# Fitting a nanobody to a helical face of a SEL1-like repeat protein

How does a binder grip a surface where greasy side chains sit among charged and polar ones? It has to cover the nonpolar patches while giving each polar group it buries a partner to replace the lost water. That is the problem posed by this largely helical site on a SEL1-like repeat protein from Escherichia.

Target sequence: MFYYEGLGGITVNKYKAIELLRKSATHGDPVAQHNLALIYSVGTKELPLDNKKAYAWFSAAYAHGLDKSVQYKLKMENRLTPEEFEKARILSKEYIEKYKN

Starting nanobody: QVQLVESGGGLVQAGGSLRLSCAASGSLSSLDVVGWYRQAPGKQRDFLAVISSRGTTYYADSVKGRFTISRDNAKNTAYLQMNSLKVEDTAVYYCAADFVGDLFQLYWGQGTQVTVSS

Co-folded model of the target and the binder:
């Protein structure tokens, strides 16, 4: 979860929370992969919206055992043009293979 | 208030077929992605099948070839055709769906019981 605290440190706390989530996702945690995909699907100041990466991380979460992620993966598919979908599909294969546990 | 309503459950002999329906009530929006799940007593909820508004489908390996997910967009309804039913398919069956225009607000039905007898 993301938190704001204090003066001057607000953005650092959110970036650190995202980096911890990314670290867990890249080590193959499907819950972390799903949550990272959610952030990419909405976008924040610290992690801008990227529908192709959202699709790919949901795909990885599904492949790595989090079955609910398939519905989110298909929701992302509806946001992609045919060209973007092909790139997202390639990225999905990379994430599934590279970031499995 | 939006509710998903499953129907079509019941008692069936092994080898038989059932068709489940999932319809939205109280919604002005079209169903987007619809999934079917099931939960047997004492077990975790299992994914079965999912269909997008464009007709893209995915199936769990355990039901591939026996179950078919479909939809009728004019009726705002999704279906799960279950053939060659086995005793192991006995469970409460749930649909889960979101709506066009929503951001991942997944609604769940209350479930419909399917009981397969030998």
């Amino acid at each position: 979860m993301f938190y704001y605290e204090g003066l001057g440190g607000i953005t650092v706390n959110k970036y650190k929370a995202i980096e911890l989530l990314r670290k867990s996702a890249t080590h193959g945690d499907p819950v972390a992969q799903h949550n990272l995909a959610l952030i990419y699907s909405v976008g924040t100041k610290e992690l801008p919206l990227d529908n192709k990466k959202a699709y790919a991380w949901f795909s990885a979460a599904y492949a790595h055992g989090l079955d609910k992620s398939v519905q989110y993966k298909l929701k992302m598919e509806n946001r992609l043009t045919p060209e973007e979908f092909e790139k997202a599909r390639i990225l999905s294969k990379e994430y599934i293979e590279k970031y499995k546990n | 208030q939006v509710q998903l309503v499953e129907s079509g459950g019941g008692l069936v002999q092994a080898g038989g077929s059932l068709r489940l329906s999932c319809a939205a009530s109280g919604s002005l929006s079209s169903l987007d992605v619809v999934g079917w799940y099931r939960q047997a007593p004492g077990k975790q909820r299992d994914f079965l099948a999912v269909i997008s508004s464009r007709g893209t489908t995915y199936y769990a390996d355990s039901v591939k070839g026996r179950f078919t997910i479909s939809r009728d967009n004019a009726k705002n309804t999704a279906y799960l055709q279950m053939n060659s039913l086995k005793v192991e398919d006995t469970a409460v069956y749930y649909c889960a769906a979101d709506f066009v225009g929503d951001l991942f607000q997944l609604y769940w039905g209350q479930g419909t019981q399917v009981t397969v007898s030998s």

Residues are numbered sequentially along each chain, without an antibody numbering scheme. Every edit is in the binder, whose three variable loops are CDR1, CDR2 and CDR3, and each round is made on the running best and compared with it. All the structures and binding outcomes here are computed, and none is measured.

## Round 1: D98M

Q: Is predicted binding lost with D98M?

A: Yes, it declines steeply. D98 in CDR3 lies against target K75 and forms a salt bridge with it. Methionine offers no charge, and the variant has no reliable docked structure. The likely lesson is that this lysine needs its acidic partner. The starting design remains the running best.

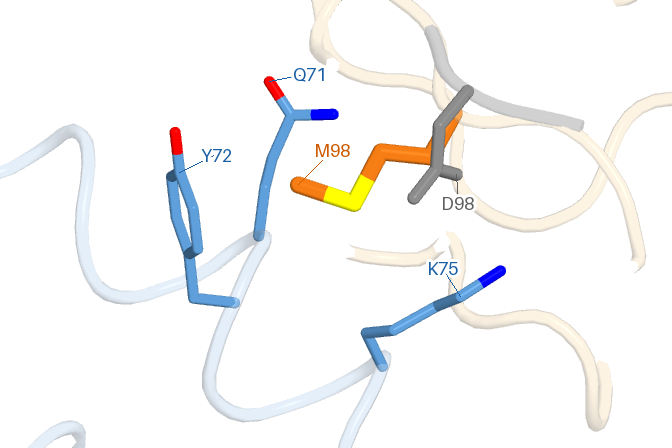
D98M is laid onto the earlier pose near target Q71, Y72 and K75, with the old side chain gray, the new one orange and target residues blue. The close-ups each come from a single predicted structure, whose polar contacts are dashed; the text counts only contacts that most of the models share.

## Round 2: V33S/D98R

Q: How does predicted affinity change with V33S/D98R?

A: It falls sharply, and the model cannot place the binder with confidence. V33 in CDR1 rests on target Q71, L74 and K75, and serine gives up much of that nonpolar surface. Arginine at 98 would confront K75 with a like charge. Either could hurt, and both are dropped.

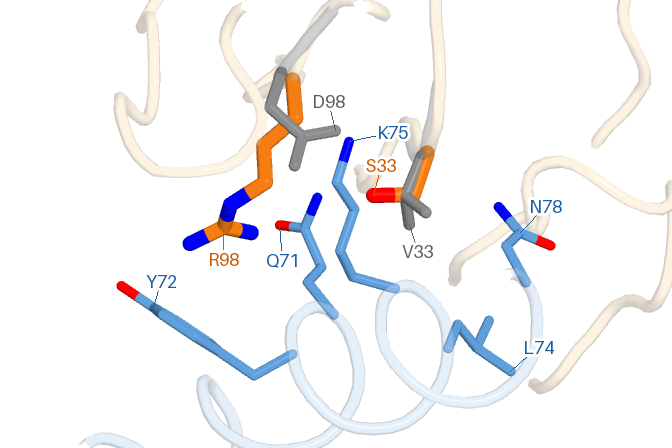
V33S/D98R is overlaid on the earlier pose beside target Q71, L74 and K75.

## Round 3: G35F/F99W

Q: With G35F/F99W, is the binder predicted to become less sticky?

A: Yes, far less sticky, with no dependable pose. G35 in CDR1 only grazes target Q71, while F99 in CDR3 hydrogen-bonds to target K75 through its backbone. Both edits add bulk. Crowding is plausible, especially where a ring replaces glycine, but the pair cannot be separated.

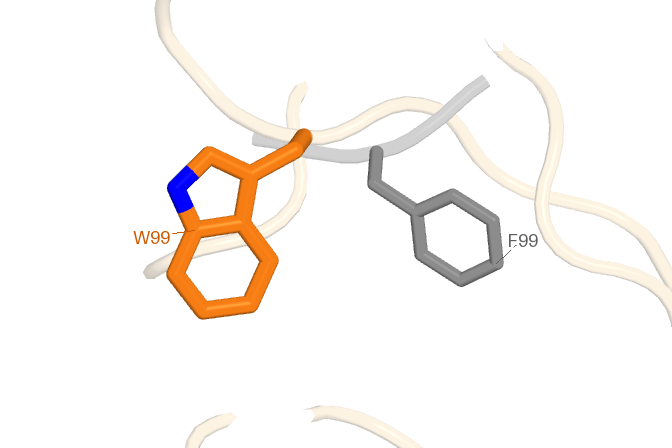
F99W is shown, with no target residue close enough to draw.

## Round 4: V50L

Q: Does V50L retain less predicted affinity than the running best?

A: Yes, much less. V50 in CDR2 nestles against target V70, Q71 and L74, and with leucine no convincing complex emerges. Both side chains are hydrophobic, so shape is the probable cause: the space seems too tight for the longer one. Valine stays.

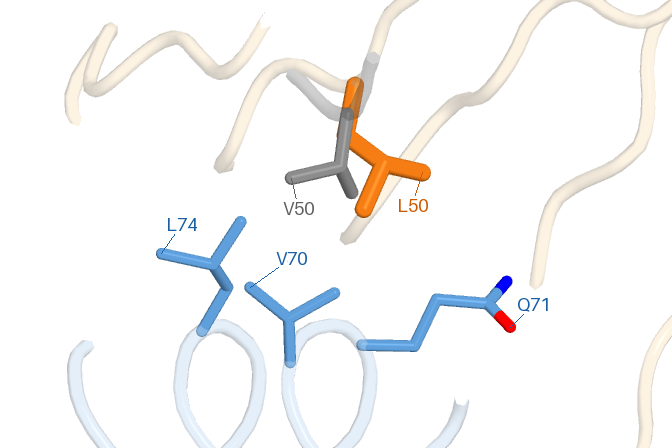
V50L is shown beside target V70, Q71 and L74.

## Round 5: G35A/F99G

Q: Where does the model sort G35A/F99G: stronger binder, weaker binder or no change?

A: Weaker binder. A35 and binder L106 now press on target Q71, but binder Y37 and V50 stop doing so, and V33 loses its backbone hydrogen bond to it. G99 keeps the backbone bond to target K75. The rearrangement or a floppier CDR3 could be responsible, and neither edit is kept.

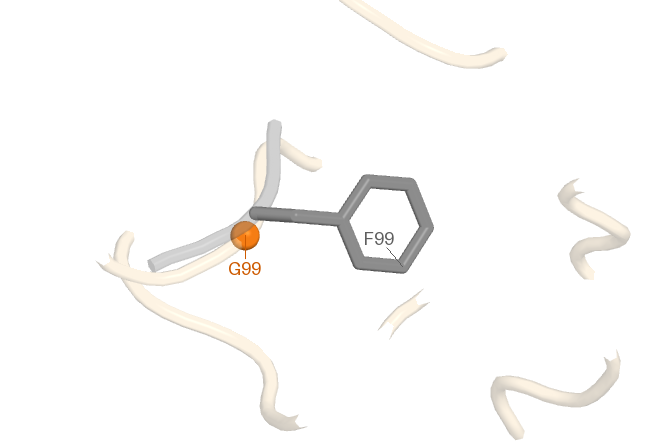
F99G is shown, with no target residue within drawing range.

## Round 6: R54P/F99L/G101S

Q: Is predicted binding lost with R54P/F99L/G101S?

A: No, it is roughly preserved. Proline in CDR2 gives up R54's hydrogen bond to the backbone of target N78, and binder D32 and S53 lose their bonds to N78 too. L99 only brushes target K75, S101 has no lasting contact, and D32 packs less on K75.

Meanwhile binder Y37, F104 and L106 gain contact with target D67, V42 and K68, respectively. The gains may offset the losses, and the running best is unchanged.

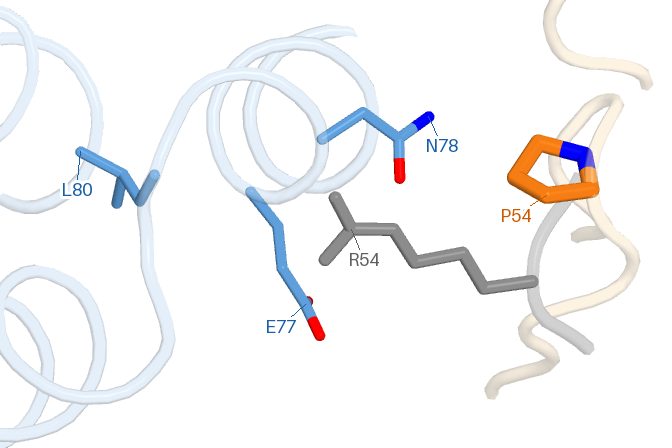
R54P is shown near target E77, N78 and L80.

## Round 7: A97P

Q: Describe the change in predicted affinity from A97P.

A: It falls. A97 in CDR3 hardly reaches target Q71, yet with proline the binder adopts a different pose, in which P97 lies against target Y4. Proline restricts the backbone and removes its amide hydrogen, which may reshape the loop. The edit is discarded.

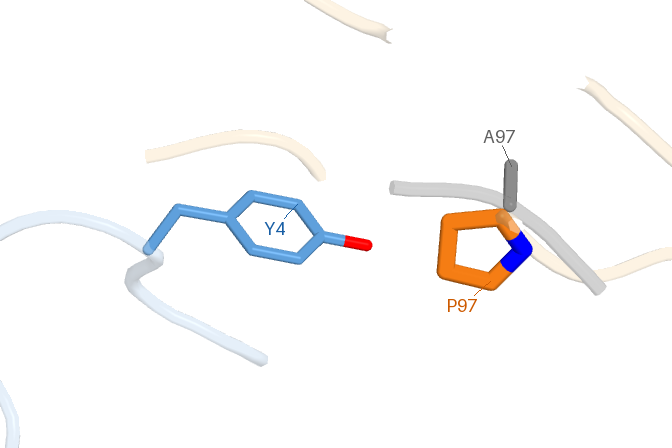
A97P is shown near target Y4, with the old binder laid onto the new pose.

## Round 8: T56R/Y58E

Q: Does the model make T56R/Y58E less sticky toward the target?

A: No, it becomes stickier. In CDR2, T56 hydrogen-bonds to target E77, whereas R56 forms a salt bridge with it and still lies against target L74. Y58 covers target V70, K73 and L74, whereas E58 keeps V70 and forms a salt bridge with K73.

Two matched charge pairs apparently outweigh some lost packing, including binder D32's on target K75. R56 also comes near the positive K73, a repulsion that E58 may soften. The edits share the credit and become part of the running best.

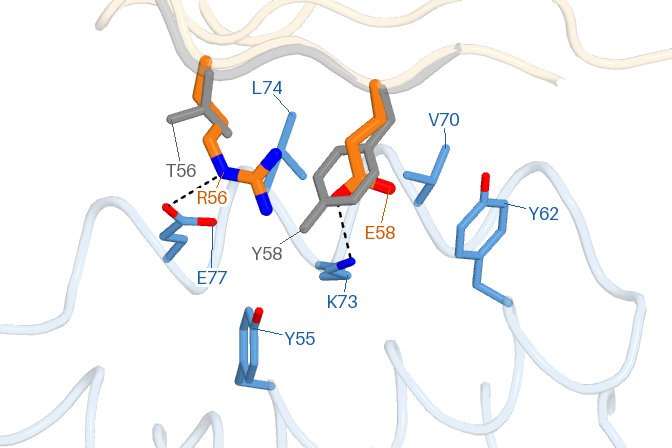
T56R/Y58E is shown with target V70, K73, L74 and E77.

## Round 9: V34L

Q: Does V34L hold less predicted affinity than the running best?

A: Yes, it holds less. Either residue at this CDR1 position just skims target Q71. The difference appears in CDR3, where F104 loses contact with target S41 and Y72. Extra bulk may shift the loop indirectly, so V34 stays.

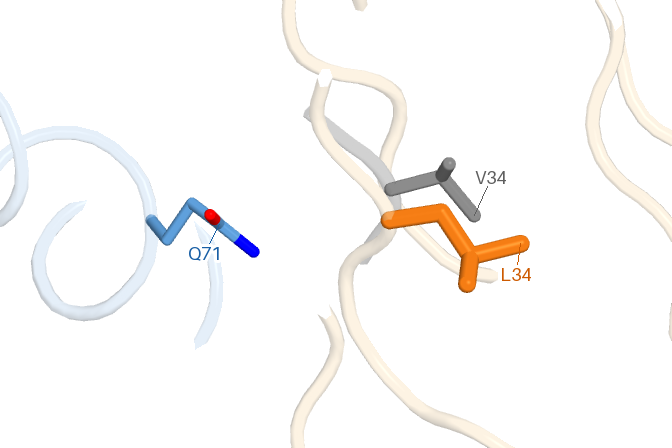
V34L is shown near target Q71.

## Round 10: R54T/L106A

Q: Sort R54T/L106A by predicted binding: stronger, weaker or no change.

A: Much weaker. T54 loses arginine's hydrogen bond and packing at target N78, and A106 in CDR3 no longer reaches target Q71. Round 6 tolerates losing R54, which casts suspicion on A106 or the combination, though neither edit is isolated. Both are set aside.

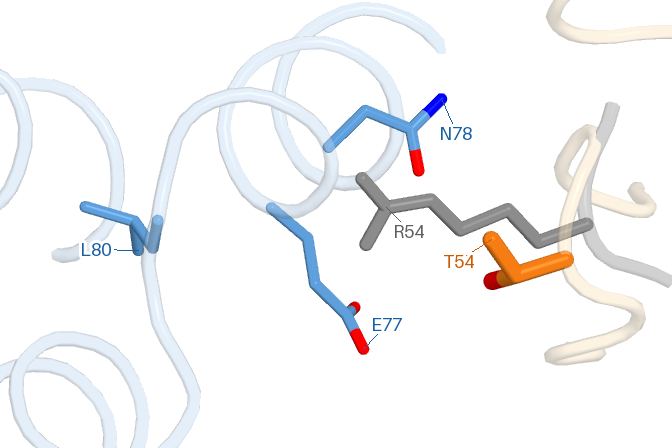
R54T is shown near target E77, N78 and L80.

## Round 11: S53I/Y59G/L106N

Q: Is modelled binding lost with S53I/Y59G/L106N?

A: No, it is about the same. I53 in CDR2 cannot make serine's hydrogen bond to target N78, and position 59 stays marginal to target Y62. N106 trades leucine's packing for light contact with target Q71 and Y72. Binder R54 gains a bond to the backbone of target E77, perhaps compensating. Nothing is carried forward.

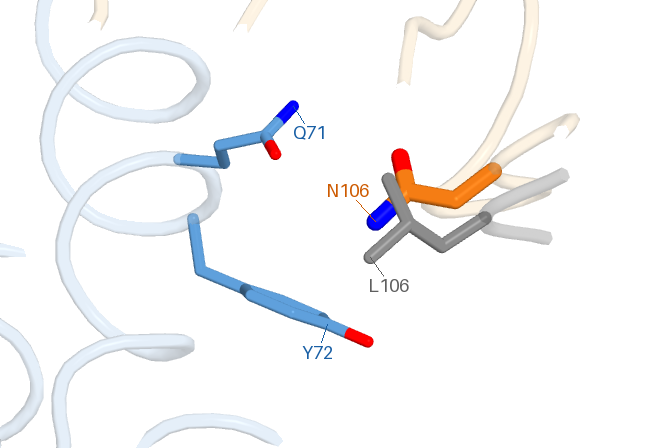
L106N is shown beside target Q71 and Y72.

## Round 12: G35A/V50A

Q: What happens to predicted affinity with G35A/V50A?

A: It holds about steady. A35 gains packing on target Q71, while A50 withdraws from V70 and Q71 and scarcely meets L74. Binder Y37's packing and V33's backbone bond at Q71 go, as does S52's contact with L74. Position 50 seems to accept shrinking more readily than growth, at least alongside A35. The running best stands.

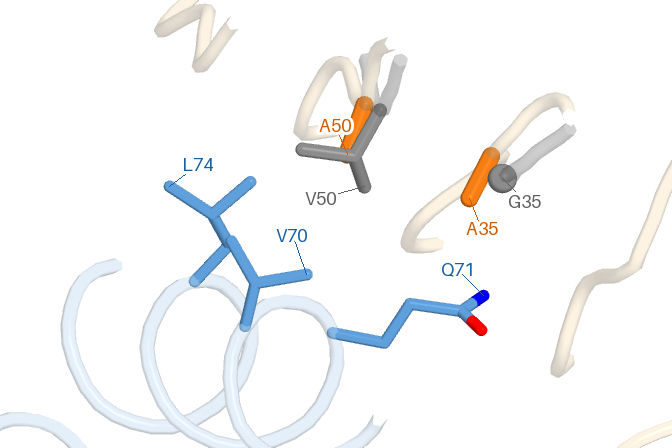
G35A/V50A is shown with target V70, Q71 and L74.

## Round 13: R56K/D98K/F99W

Q: Is the R56K/D98K/F99W variant expected to be less sticky?

A: Yes, far less, and its placement is uncertain. K56 keeps a positive charge for target E77, and W99 enlarges a residue that binds through its backbone. K98 turns the salt bridge with target K75 into a likely repulsion. Given round 1, it is the leading suspect, though all three edits are dropped together.

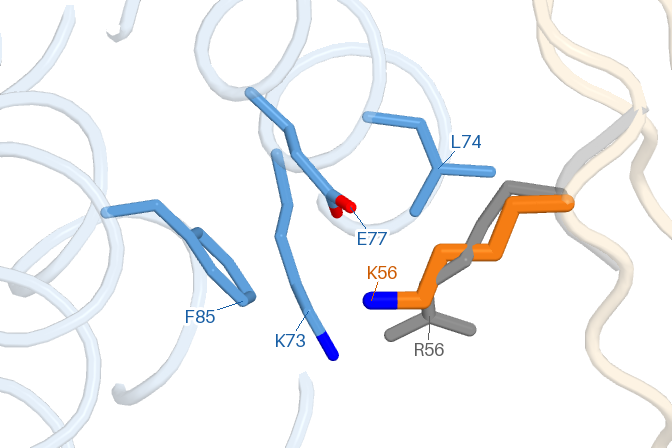
R56K is overlaid on the earlier pose near target K73, L74, E77 and F85.

## Round 14: V50L

Q: With R56 and E58 present, does V50L retain less predicted affinity than the running best?

A: Yes, far less, again without a trustworthy pose. The added salt bridges do not rescue leucine where valine fits against target V70, Q71 and L74. The repeat supports the inference of a size limit, and V50 stays.

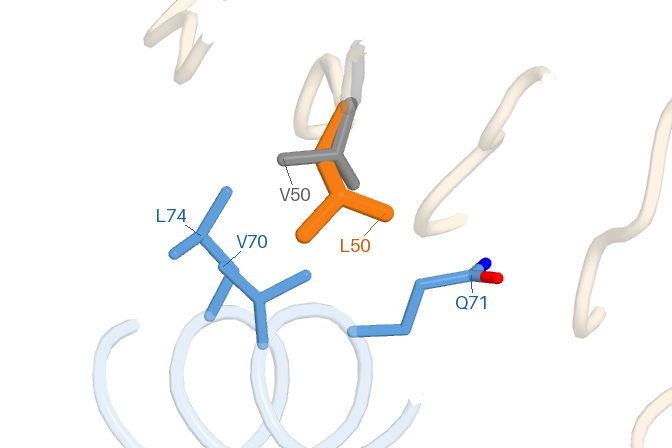
V50L is laid onto the earlier pose beside target V70, Q71 and L74.

## Round 15: L106Q

Q: Which predicted bin takes L106Q: stronger binder, weaker binder or no change?

A: No real change. Glutamine replaces leucine's packing on target Q71 with a hydrogen bond, and binder L103 picks up target V42. The new bond may merely repay the lost packing and the cost of shedding water. L106 is retained.

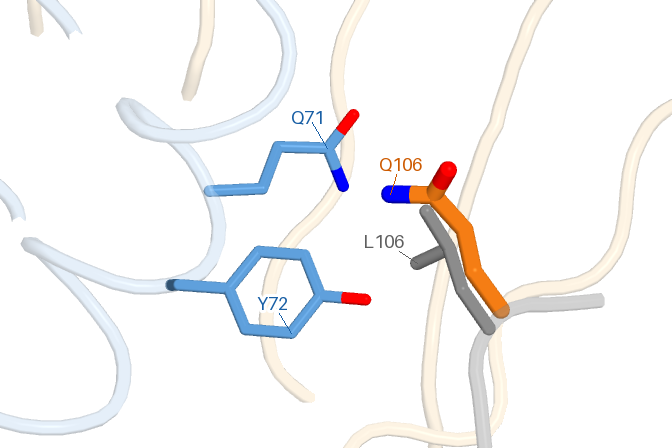
L106Q is shown with target Q71 and Y72.

## Round 16: L106F

Q: Is predicted binding lost with L106F?

A: No, it is gained. Leucine packs against target Q71, while phenylalanine covers both Q71 and Y72. The broad ring probably buries more surface without bringing a polar group that needs a partner. As the only edit, it earns the credit and joins the running best.

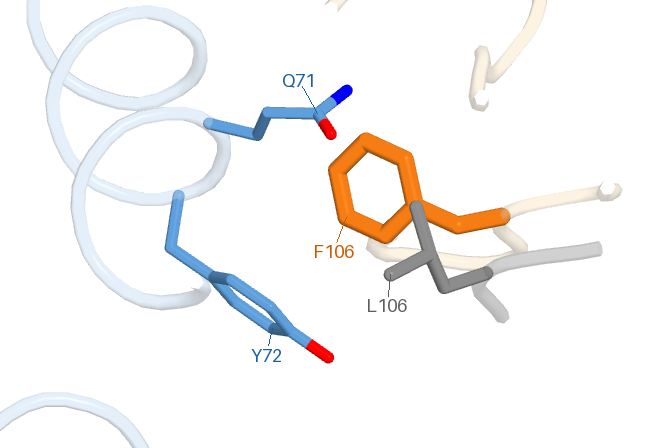
L106F is shown with target Q71 and Y72.

## Round 17: S53N/R54D/D102E

Q: Describe the predicted change in affinity from S53N/R54D/D102E.

A: It drops steeply, leaving no credible pose. Binder S53 bonds to target N78, R54 to the backbone of target N78 and L80, and D102 in CDR3 through its own backbone to target K75. Aspartate at 54 cannot donate arginine's bonds and brings negative charge near target E77. Repulsion could explain why this differs from round 6, but the other edits may contribute. None is kept.

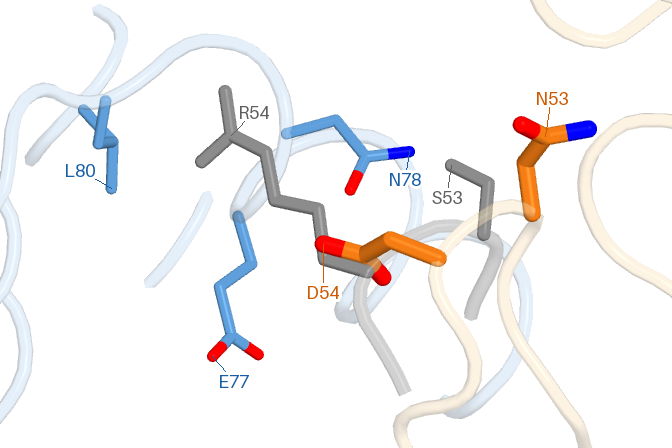
S53N/R54D is shown near target E77, N78 and L80.

## Round 18: V50Y/E58M/D98R

Q: In the model, does V50Y/E58M/D98R make the binder less sticky?

A: Yes, much less, and no docking is convincing. Y50 is bulkier than the leucine already tried against target V70 and L74. M58 removes the charge paired with target K73, and R98 reverses the one paired with target K75. Any of these might suffice, and the running best is unchanged.

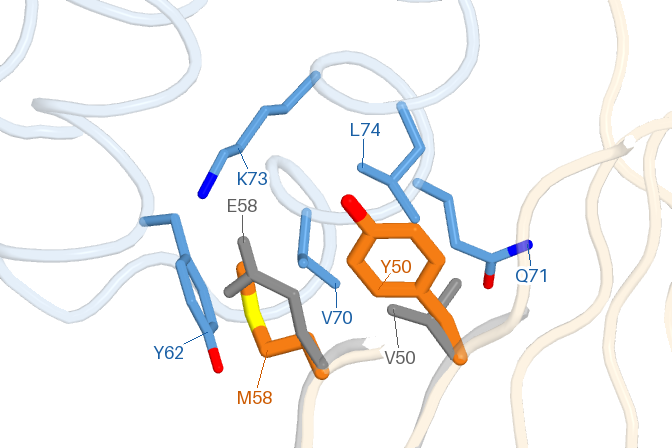
V50Y/E58M is overlaid on the earlier pose near target V70, Q71, K73 and L74.

## Round 19: G55L/A96Y/D102T

Q: Does G55L/A96Y/D102T retain less predicted affinity than the running best?

A: No, it holds more. In CDR3, A96 offers target Q71 only a backbone hydrogen bond, whereas Y96 both bonds to it and packs against it. Framework Y37 gives up those same roles. T102 preserves the backbone bond to target K75, binder L103 gains contact with target R79, and position 55 in CDR2 makes no lasting target contact either way.

Y96 is an appealing explanation, but it is never tested alone. All three edits are carried forward.

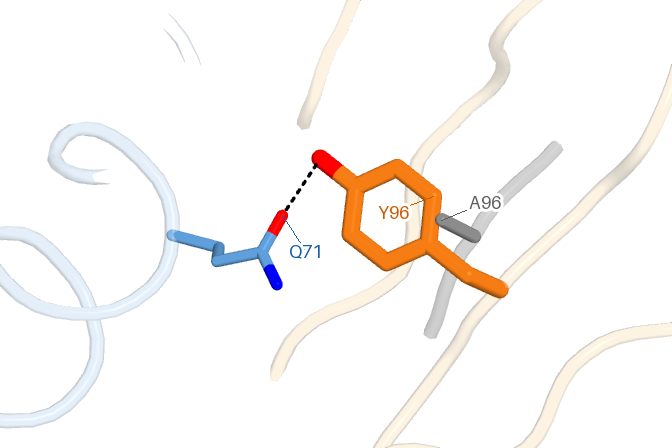
A96Y is shown beside target Q71.

## The resulting design

The overall best carries G55L/T56R/Y58E/A96Y/D102T/L106F. Its interface is modelled with confidence, and it is predicted to bind far better than the start.

Final sequence: QVQLVESGGGLVQAGGSLRLSCAASGSLSSLDVVGWYRQAPGKQRDFLAVISSRLRTEYADSVKGRFTISRDNAKNTAYLQMNSLKVEDTAVYYCYADFVGTLFQFYWGQGTQVTVSS

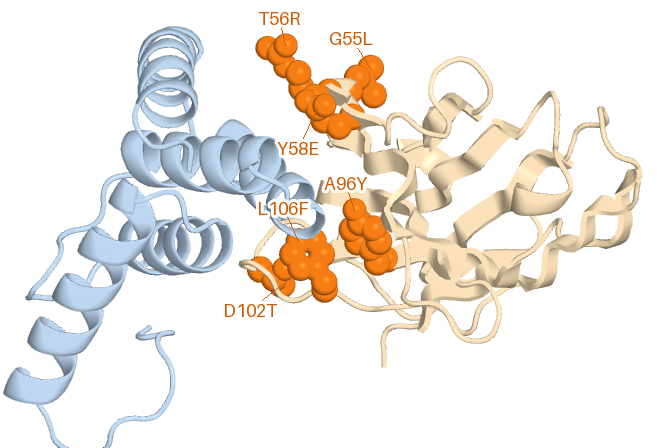
The whole final complex shows the target in pale blue and the binder in pale orange, with side chains that differ from the start as orange spheres.

## What this target wants from a binder

The predictions favor matched charges along the target's helix. Target K75 takes two acids, binder D32 and D98, plus backbone bonds from 99 and 102. Target K73 pairs with binder E58, and target E77 with binder R56, two edits that help as a pair. Binder S53 and R54 add hydrogen bonds around target N78, though these appear more negotiable.

Between the charges, the predictions favor nonpolar side chains of the proper size. Compact V33 and V50, with framework F47, cover the stretch around target V70 and L74. Aromatics suit the neighborhood of target Q71 and Y72, with direct evidence for F106 and shared evidence for Y96. Binder F104, never edited, spans target L38, S41, F58, Y72, K75 and M76.

The predictions argue against losing the acid at 98, enlarging 50 or 34, and putting proline at 97. More tentatively, because they come bundled with other edits, they also disfavor an acid at 54, a ring at 35 and alanine at 106.